Interviewer: The target is a cyclase from Chloroflexota: MATLFVHHKVKDYAAWRKVFDDLTSMRTGYGCTGHKVFQSPNDPNEITIFTEWKNVDQAKAYATSSDLAEGMKNAGVMSQPDVAFLVEA

The starting antibody Fv is: VH: QVQLVQSGAEVKKPGSSVKVSCKASGYTFNTAIIHWVRQAPGQGLEWIGYITPAQGKAEYNQKFKDKATITADESTNTAYMELSSLRSEDTAVYYCARFRLSFDYWGQGTLVTVSS VL: DIQMTQSPSTLSASVGDRVTITCSASSSVSLLHWYQQKPGKAPKLLIYTASKLQSGVPARFSGSGSGTEFTLTISSLQPDDFATYYCHQNSNGRSTFGQGTKVEVK

Co-folded model of the target and the binder:
């Protein structure tokens, strides 16, 4: 079990969320088992996402894919994401 | 090179079943979804459903829920679609297609002809 | 399910013409793609996510639009472009195709 942490700014949360939800099948195709999405209390367009994965290698394959890179552009991601691969302690 | 190679054409009688295969190569099989799409003679494209190899789960267009069964075998990198209780209206070319963001790679198609 | 309506159903054109095909969705879509299909062949991806040109596709093809209205444009039709074109949306795995637009010789 692994967690992928992603943090970035988006142009518009509602537009981003529609694309994020539409890409659920891409994530499950790579092995994603769930997600949680958070907004900054100070900026609704500052987004933190946790996705859950069967193992870290699947999370890495997704995170480094050109499919995700293109999906983030389509969703209006405006900044380089902060990314971390995590396992429960 | 990503390739999807489908099994050969089939001629079937009404009431029988057929199982079409789609062998994938050139990518890690459990990092994408395989969809099935049909095209009846002279008609447009119609989505049937998909299998998610990483999850072992299939999803269907409601129209085909009682007609099609979609599976995958990770050990052979092959997706399958079985069509049951064949009727003449099931005559079509059946395609598999890889999905990550779009249908970027397609199989060559499998003609299934149902005639008495 | 989201319905996709293409217009026109058939288009007669000459080499060198600018060709425009439209696709309307019954509700807003995020993932809209265009495919070319020639008789006896599998569809071929041309444009993905409304406007991104697939590798190996000639630059005369372009896509535009968002929300519910989308356009495929061929800037100067070539002999190789006589084919049927489909729009396609995907929403959380579920796909819908337009009815197709046949581009044929005038």
């Amino acid at each position: 079990m692994a967690t992928l942490f992603v943090h970035h700014k988006v142009k518009d949360y509602a537009a981003w969320r529609k694309v994020f939800d539409d890409l659920t099948s891409m994530r499950t195709g790579y092995g994603c088992t769930g997600h949680k999405v958070f907004q900054s209390p100070n900026d609704p367009n500052e987004i933190t996402i946790f996705t859950e994965w069967k193992n870290v290698d699947q999370a890495k394959a997704y995170a480094t894919s050109s499919d995700l890179a293109e999906g983030m552009k389509n969703a209006g991601v405006m900044s380089q994401p902060d990314v971390a691969f995590l396992v429960e302690a | 090179q990503v390739q999807l190679v489908q099994s050969g054409a089939e001629v079937k009688k009404p009431g029988s079943s057929v199982k079409v295969s789609c062998k994938a190569s050139g990518y890690t099989f459990n990092t994408a979804i395989i969809h099935w799409v049909r095209q009846a003679p002279g008609q447009g494209l119609e989505w049937i459903g998909y299998i998610t190899p990483a999850q072992g789960k299939a999803e269907y267009n409601q129209k085909f829920k009682d007609k099609a069964t979609i599976t995958a075998d990770e050990s052979t990198n092959t997706a399958y679609m079985e069509l049951s209780s064949l009727r003449s209206e099931d005559t079509a070319v059946y395609y598999c297609a890889r999905f990550r963001l779009s249908f970027d790679y397609w199989g060559q198609g499998t003609l299934v002809t149902v005639s008495s | 399910d989201i319905q996709m309506t293409q217009s026109p159903s058939t288009l007669s054109a000459s080499v060198g013409d600018r060709v425009t095909i439209t696709c309307s969705a019954s509700s807003s879509v995020s993932l809209l793609h265009w495919y070319q299909q020639k008789p006896g062949k599998a569809p071929k991806l041309l444009i993905y996510t409304a406007s991104k040109l697939q590798s190996g596709v000639p630059a005369r093809f372009s896509g535009s639009g968002s929300g519910t209205e989308f356009t495929l444009t061929i800037s100067s039709l070539q002999p190789d472009d006589f084919a049927t074109y489909y729009c396609h949306q995907n929403s959380n795995g579920r796909s819908t195709f337009g009815q197709g637009t046949k581009v044929e010789v005038k």

Designer: All structures and binding effects here are computed predictions, not measurements.

Interviewer: Numbering each chain sequentially, the first candidate swaps heavy-chain Thr31 to Gly and light-chain Asn90 to Lys. What happens?

Designer: Predicted affinity decreases sharply. In the parent, Thr31 rests against target Tyr30, while Asn90 grazes target Asp22 and Ser25. Glycine probably gives up that packing, but the candidate has no reliable modelled placement, and either swap could be responsible.

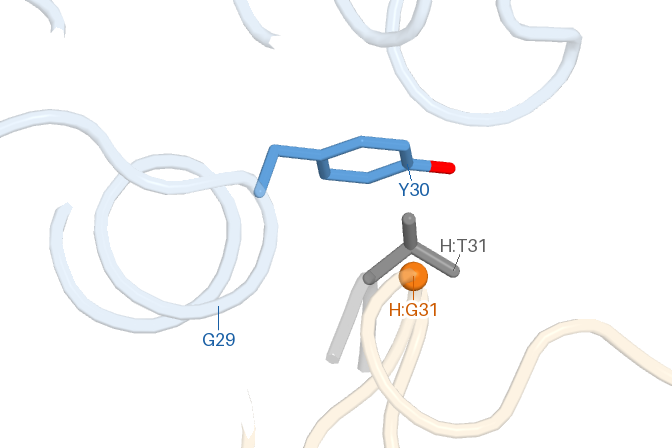
Heavy-chain Thr31 to Gly, with the old side chain gray, the new residue orange, and target Gly29 and Tyr30 blue. In every panel, a dashed line is a polar contact in that particular model; the text counts only contacts that most of the models share.

Interviewer: What about heavy-chain Asn30 to Ser and Arg100 to Gly?

Designer: They are predicted to impair binding greatly. Asn30 hardly meets the target, but Arg100 lies against target Tyr30 and forms a salt bridge with target Asp67. Losing arginine seems the likelier cause, though no dependable complex emerges.

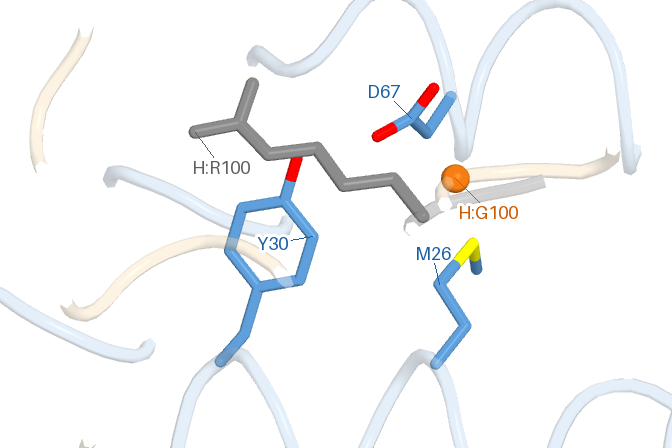
Heavy-chain Arg100 to Gly near target Met26, Tyr30 and Asp67.

Interviewer: And heavy-chain Arg100 to Glu with light-chain Thr49 to Ser?

Designer: Predicted affinity falls steeply, and the placement is uncertain. Glutamate would face a like charge at target Asp67, while serine may weaken the packing Thr49 had against target Asn74.

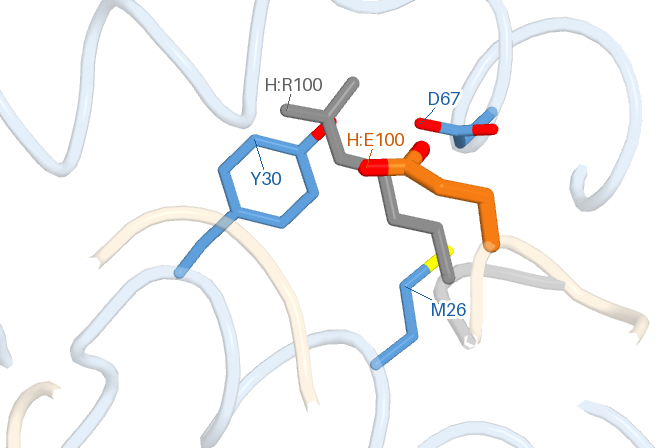
Heavy-chain Arg100 to Glu, overlaid on the parent's pose, near target Tyr30 and Asp67.

Interviewer: How do light-chain Lys52 to Pro and Asn92 to Val fare?

Designer: Predicted affinity decreases, and the antibody sits differently. Lys52 had a salt bridge with target Glu70; proline instead meets target Lys60. Asn92 touched target Thr24 and shared a backbone hydrogen bond with target Asp22, whereas valine finds no lasting partner.

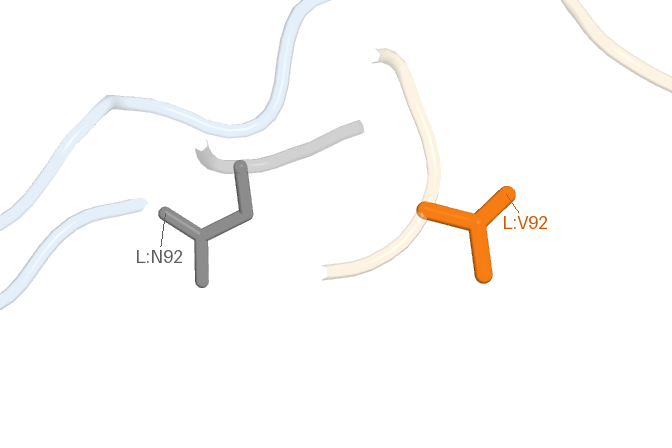
Light-chain Asn92 to Val, with the parent overlaid on the new pose and no target residue close enough to draw.

Interviewer: Next, heavy-chain Thr31 to Leu and Leu101 to Phe?

Designer: This pair is predicted to impair binding severely. The parent residues touch target Tyr30 and Glu70, respectively. Larger side chains might crowd those spots, but there is no trustworthy structure to confirm it.

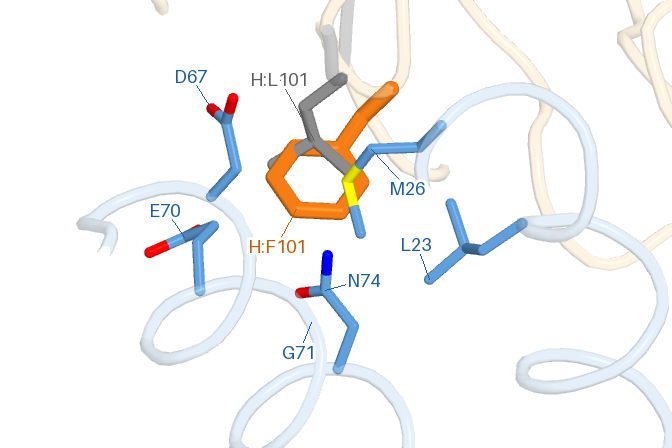
Heavy-chain Leu101 to Phe near target Leu23, Asp67 and Glu70.

Interviewer: What of heavy-chain Thr31 to Asp with light-chain Thr49 to Ser?

Designer: Predicted affinity drops a long way, with no settled pose. Both threonines lose a methyl group, which may cost packing against target Tyr30 and Asn74.

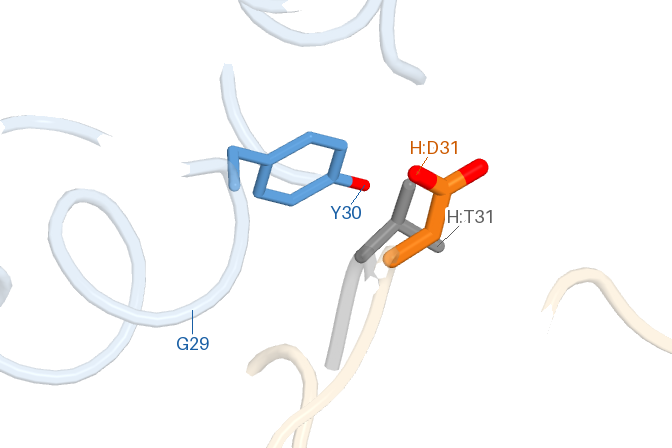
Heavy-chain Thr31 to Asp beside target Gly29 and Tyr30.

Interviewer: And heavy-chain Ala54 to Tyr?

Designer: It is predicted to impair binding. Alanine's backbone hydrogen-bonded to target Lys54. Tyrosine leans on that lysine and bonds to the backbone of target Gly31 and Cys32, but heavy-chain Gln55 loses its bonds to the backbone of target Thr28 and Cys32. The ring apparently displaces more than it repays.

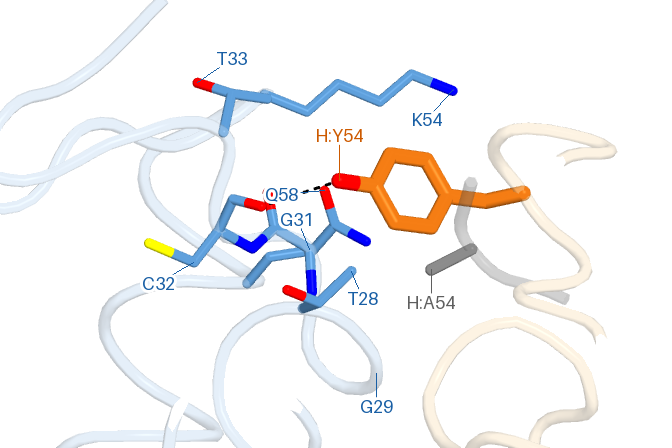
Heavy-chain Ala54 to Tyr near target Gly31, Cys32 and Lys54.

Interviewer: What comes of heavy-chain Asn30 to Tyr and Gln55 to Arg?

Designer: A large decrease in predicted affinity. Arginine may be unable to reproduce those glutamine hydrogen bonds, and tyrosine adds bulk at the interface's edge. Without a credible pose, both explanations are tentative.

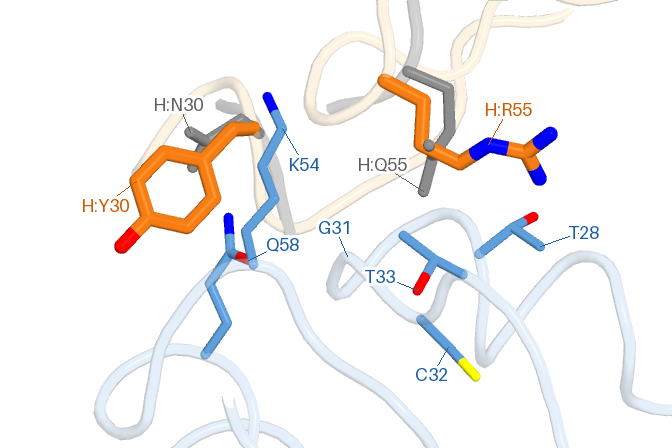
Heavy-chain Gln55 to Arg and Asn30 to Tyr near target Thr28, Cys32 and Gln58.

Interviewer: How about heavy-chain Arg100 to Gly with light-chain Gly93 to His?

Designer: Predicted binding is badly impaired, and the arrangement is unresolved. Arginine's salt bridge is removed, and histidine may not fit where the Gly93 backbone bonded to target Ser25.

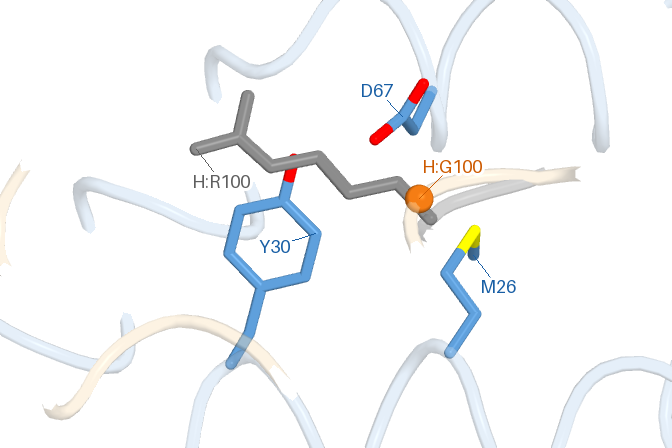
Heavy-chain Arg100 to Gly beside target Met26, Tyr30 and Asp67.

Interviewer: And heavy-chain Leu101 to Ile?

Designer: It is predicted to improve binding, so this candidate becomes the parent. Leucine touched target Glu70; isoleucine meets target Leu23, a hydrophobic partner. Light-chain Tyr48 and Lys52 gain hydrogen bonds to target Glu70 and Asn74, respectively, while some packing elsewhere is lost. The benefit may come from this wider adjustment.

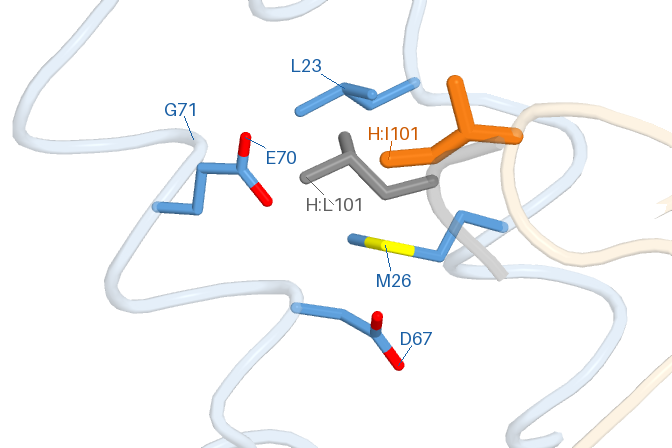
Heavy-chain Leu101 to Ile near target Leu23, Met26 and Glu70.

Interviewer: What about heavy-chain Arg100 to Leu with light-chain Ser30 to Asp?

Designer: Predicted affinity decreases greatly, leaving no convincing placement. Leucine cannot supply arginine's salt bridge or its hydrogen bond to target Tyr30. Ser30 bonded to target Lys18 and Asp22, and the latter could repel an aspartate.

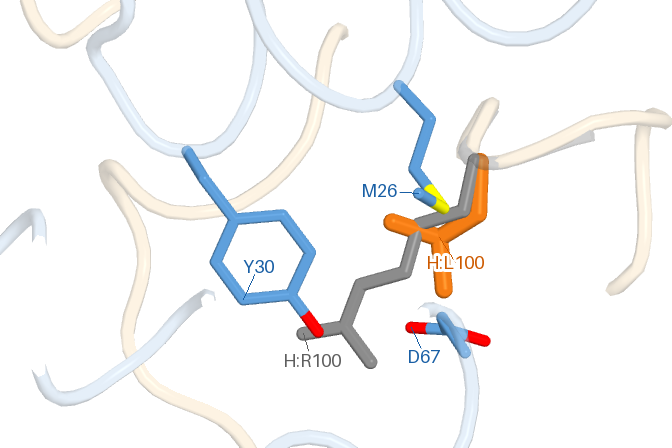
Heavy-chain Arg100 to Leu, overlaid on the parent's pose, near target Tyr30 and Asp67.

Interviewer: Next, heavy-chain Ile33 to Leu with light-chain Asn90 to His?

Designer: Predicted affinity increases, and both swaps carry forward. Leu33 keeps isoleucine's contacts with target Ser25 and Gly29 and adds target Thr28. His90 presses against and hydrogen-bonds to target Ser25, which asparagine only brushed. Either swap could be outweighing the loss of the bond from heavy-chain Gln55 to target Thr28.

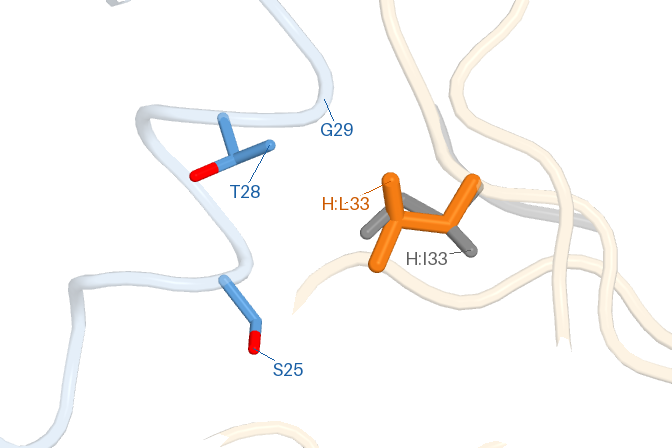
Heavy-chain Ile33 to Leu beside target Ser25, Thr28 and Gly29.

Interviewer: How do heavy-chain Ala32 to Gly and Arg100 to Pro fare?

Designer: They are predicted to impair binding heavily. Glycine preserves alanine's backbone bond with target Gly29. Proline touches target Asp67, but loses the salt bridge and the contacts with target Tyr30.

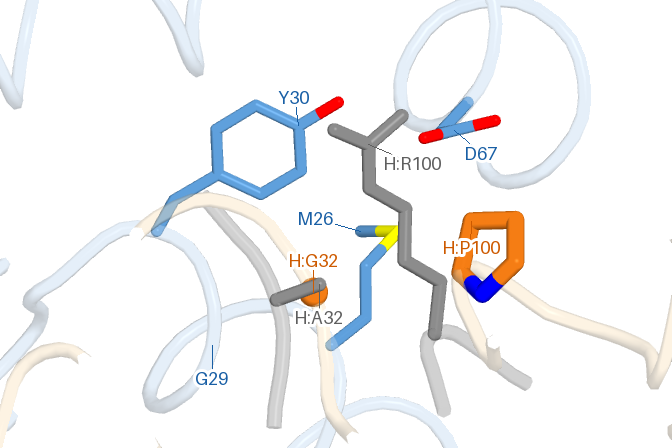
Heavy-chain Arg100 to Pro and Ala32 to Gly near target Gly29, Tyr30 and Asp67.

Interviewer: And heavy-chain Arg100 to Pro alone?

Designer: Predicted affinity again decreases sharply, so this swap suffices for the damage. Proline only skims target Met26 and Asp67, suggesting that arginine's reach and charge matter, although proline may also constrain the loop.

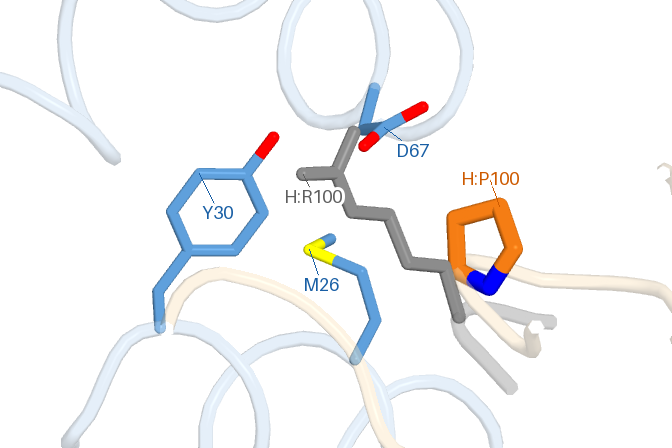
Heavy-chain Arg100 to Pro beside target Met26, Tyr30 and Asp67.

Interviewer: What of heavy-chain Phe99 to Leu and Ile101 to Leu?

Designer: Together they are predicted to improve binding, giving a new parent. Leu99 retains little of phenylalanine's contact with target Ser25, while the restored Leu101 reaches both target Leu23 and Glu70. The light chain gains contacts with target Lys18 and Val19 as the heavy chain loses some with target Thr28 and Gly29. Perhaps the smaller Leu99 lets the antibody settle differently, but the pairing prevents assigning credit.

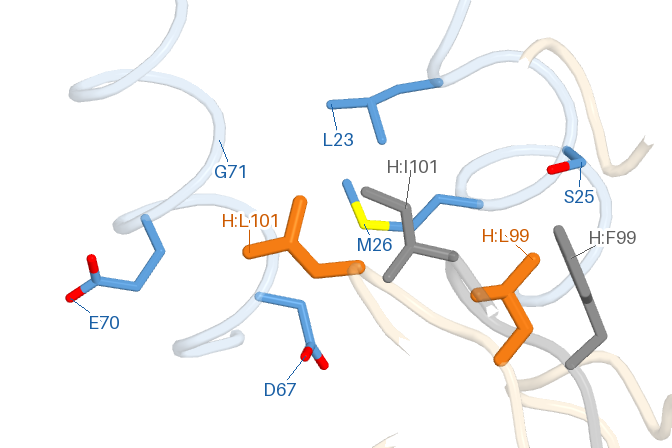
Heavy-chain Ile101 to Leu and Phe99 to Leu near target Leu23, Ser25 and Glu70.

Interviewer: How about heavy-chain Leu101 to Phe with light-chain Gly93 to Arg?

Designer: Predicted affinity falls far below the parent's. Phenylalanine adds contacts with target Asp67 and Gly71, but arginine loses glycine's backbone bond to target Ser25, and light-chain Ser91 and Asn92 lose their bonds to target Asp22. Disruption of that light-chain loop is a plausible cause.

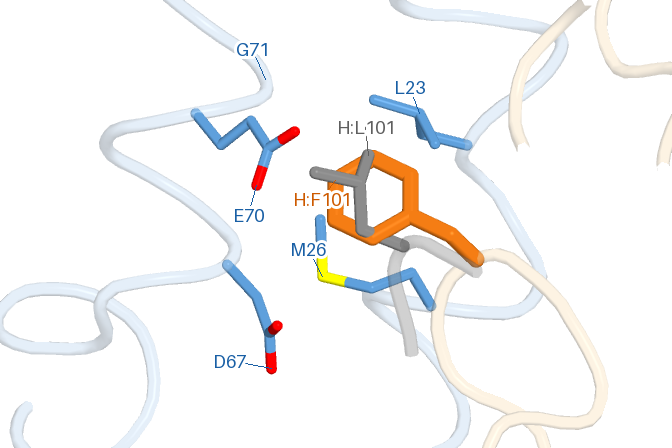
Heavy-chain Leu101 to Phe near target Leu23, Asp67, Glu70 and Gly71.

Interviewer: And heavy-chain Thr52 to Pro with light-chain Thr49 to Asp?

Designer: They are predicted to impair binding severely, with no reliable complex to inspect. Thr52 only grazes target Thr28 and Gly29, though proline could distort its loop. Aspartate replaces the threonine against target Asn74 and may be repelled by nearby target Glu70.

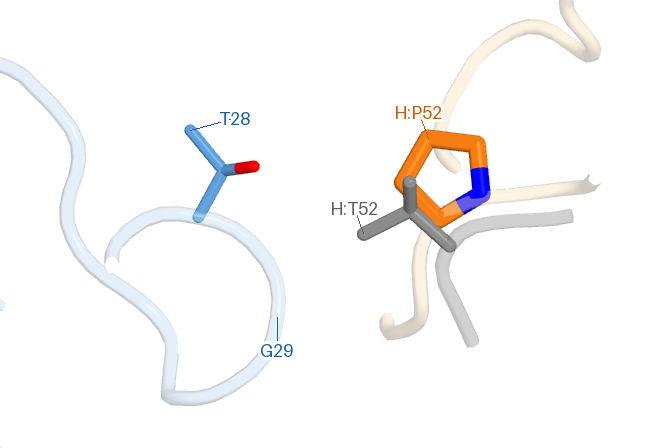
Heavy-chain Thr52 to Pro, overlaid on the parent's pose, near target Thr28 and Gly29.

Interviewer: Which design is best overall?

Designer: The one carrying heavy-chain Ile33 to Leu and Phe99 to Leu, plus light-chain Asn90 to His, with heavy-chain position 101 back at leucine. Its interface is confidently modelled, and its predicted binding is far better than at the start.

Its sequence is: VH: QVQLVQSGAEVKKPGSSVKVSCKASGYTFNTALIHWVRQAPGQGLEWIGYITPAQGKAEYNQKFKDKATITADESTNTAYMELSSLRSEDTAVYYCARLRLSFDYWGQGTLVTVSS VL: DIQMTQSPSTLSASVGDRVTITCSASSSVSLLHWYQQKPGKAPKLLIYTASKLQSGVPARFSGSGSGTEFTLTISSLQPDDFATYYCHQHSNGRSTFGQGTKVEVK

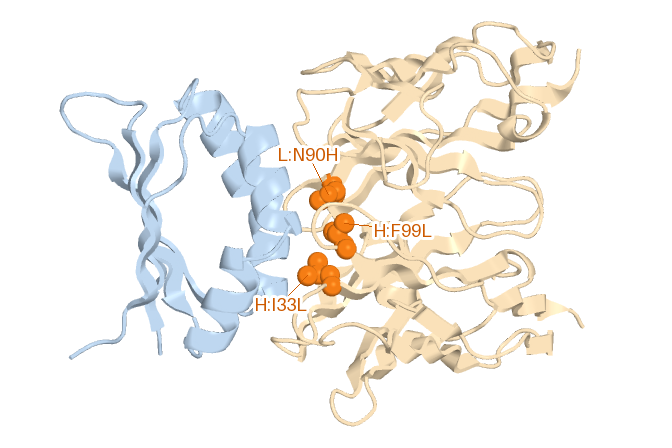
The final complex, with the target pale blue, the binder pale orange, and side chains that differ from the start as orange spheres.

Interviewer: What does this target want from a binder?

Designer: Most clearly, the predictions favor arginine at heavy-chain position 100, spanning target Tyr30 and Asp67. Also in the heavy chain, they favor leucine or isoleucine at 101 against target Leu23, Thr31 against target Tyr30, and a backbone bond from position 32 to target Gly29.

In the light chain, they favor small polar Ser30 and Ser91 bonding to target Asp22, the Asn92 and Gly93 backbone meeting target Asp22 and Ser25, and Tyr48 and Thr49 against target Glu70 and Asn74. Heavy-chain Leu33 and Leu99 and light-chain His90 are supported only as parts of paired swaps.

The predictions argue against replacing heavy-chain Arg100 or putting tyrosine at heavy-chain 54. Less certainly, they disfavor bulk at light-chain 93, phenylalanine at heavy-chain 101, and new negative charges facing this acidic surface. Extra contacts seem to offer little when they cost neighbouring residues their hydrogen bonds.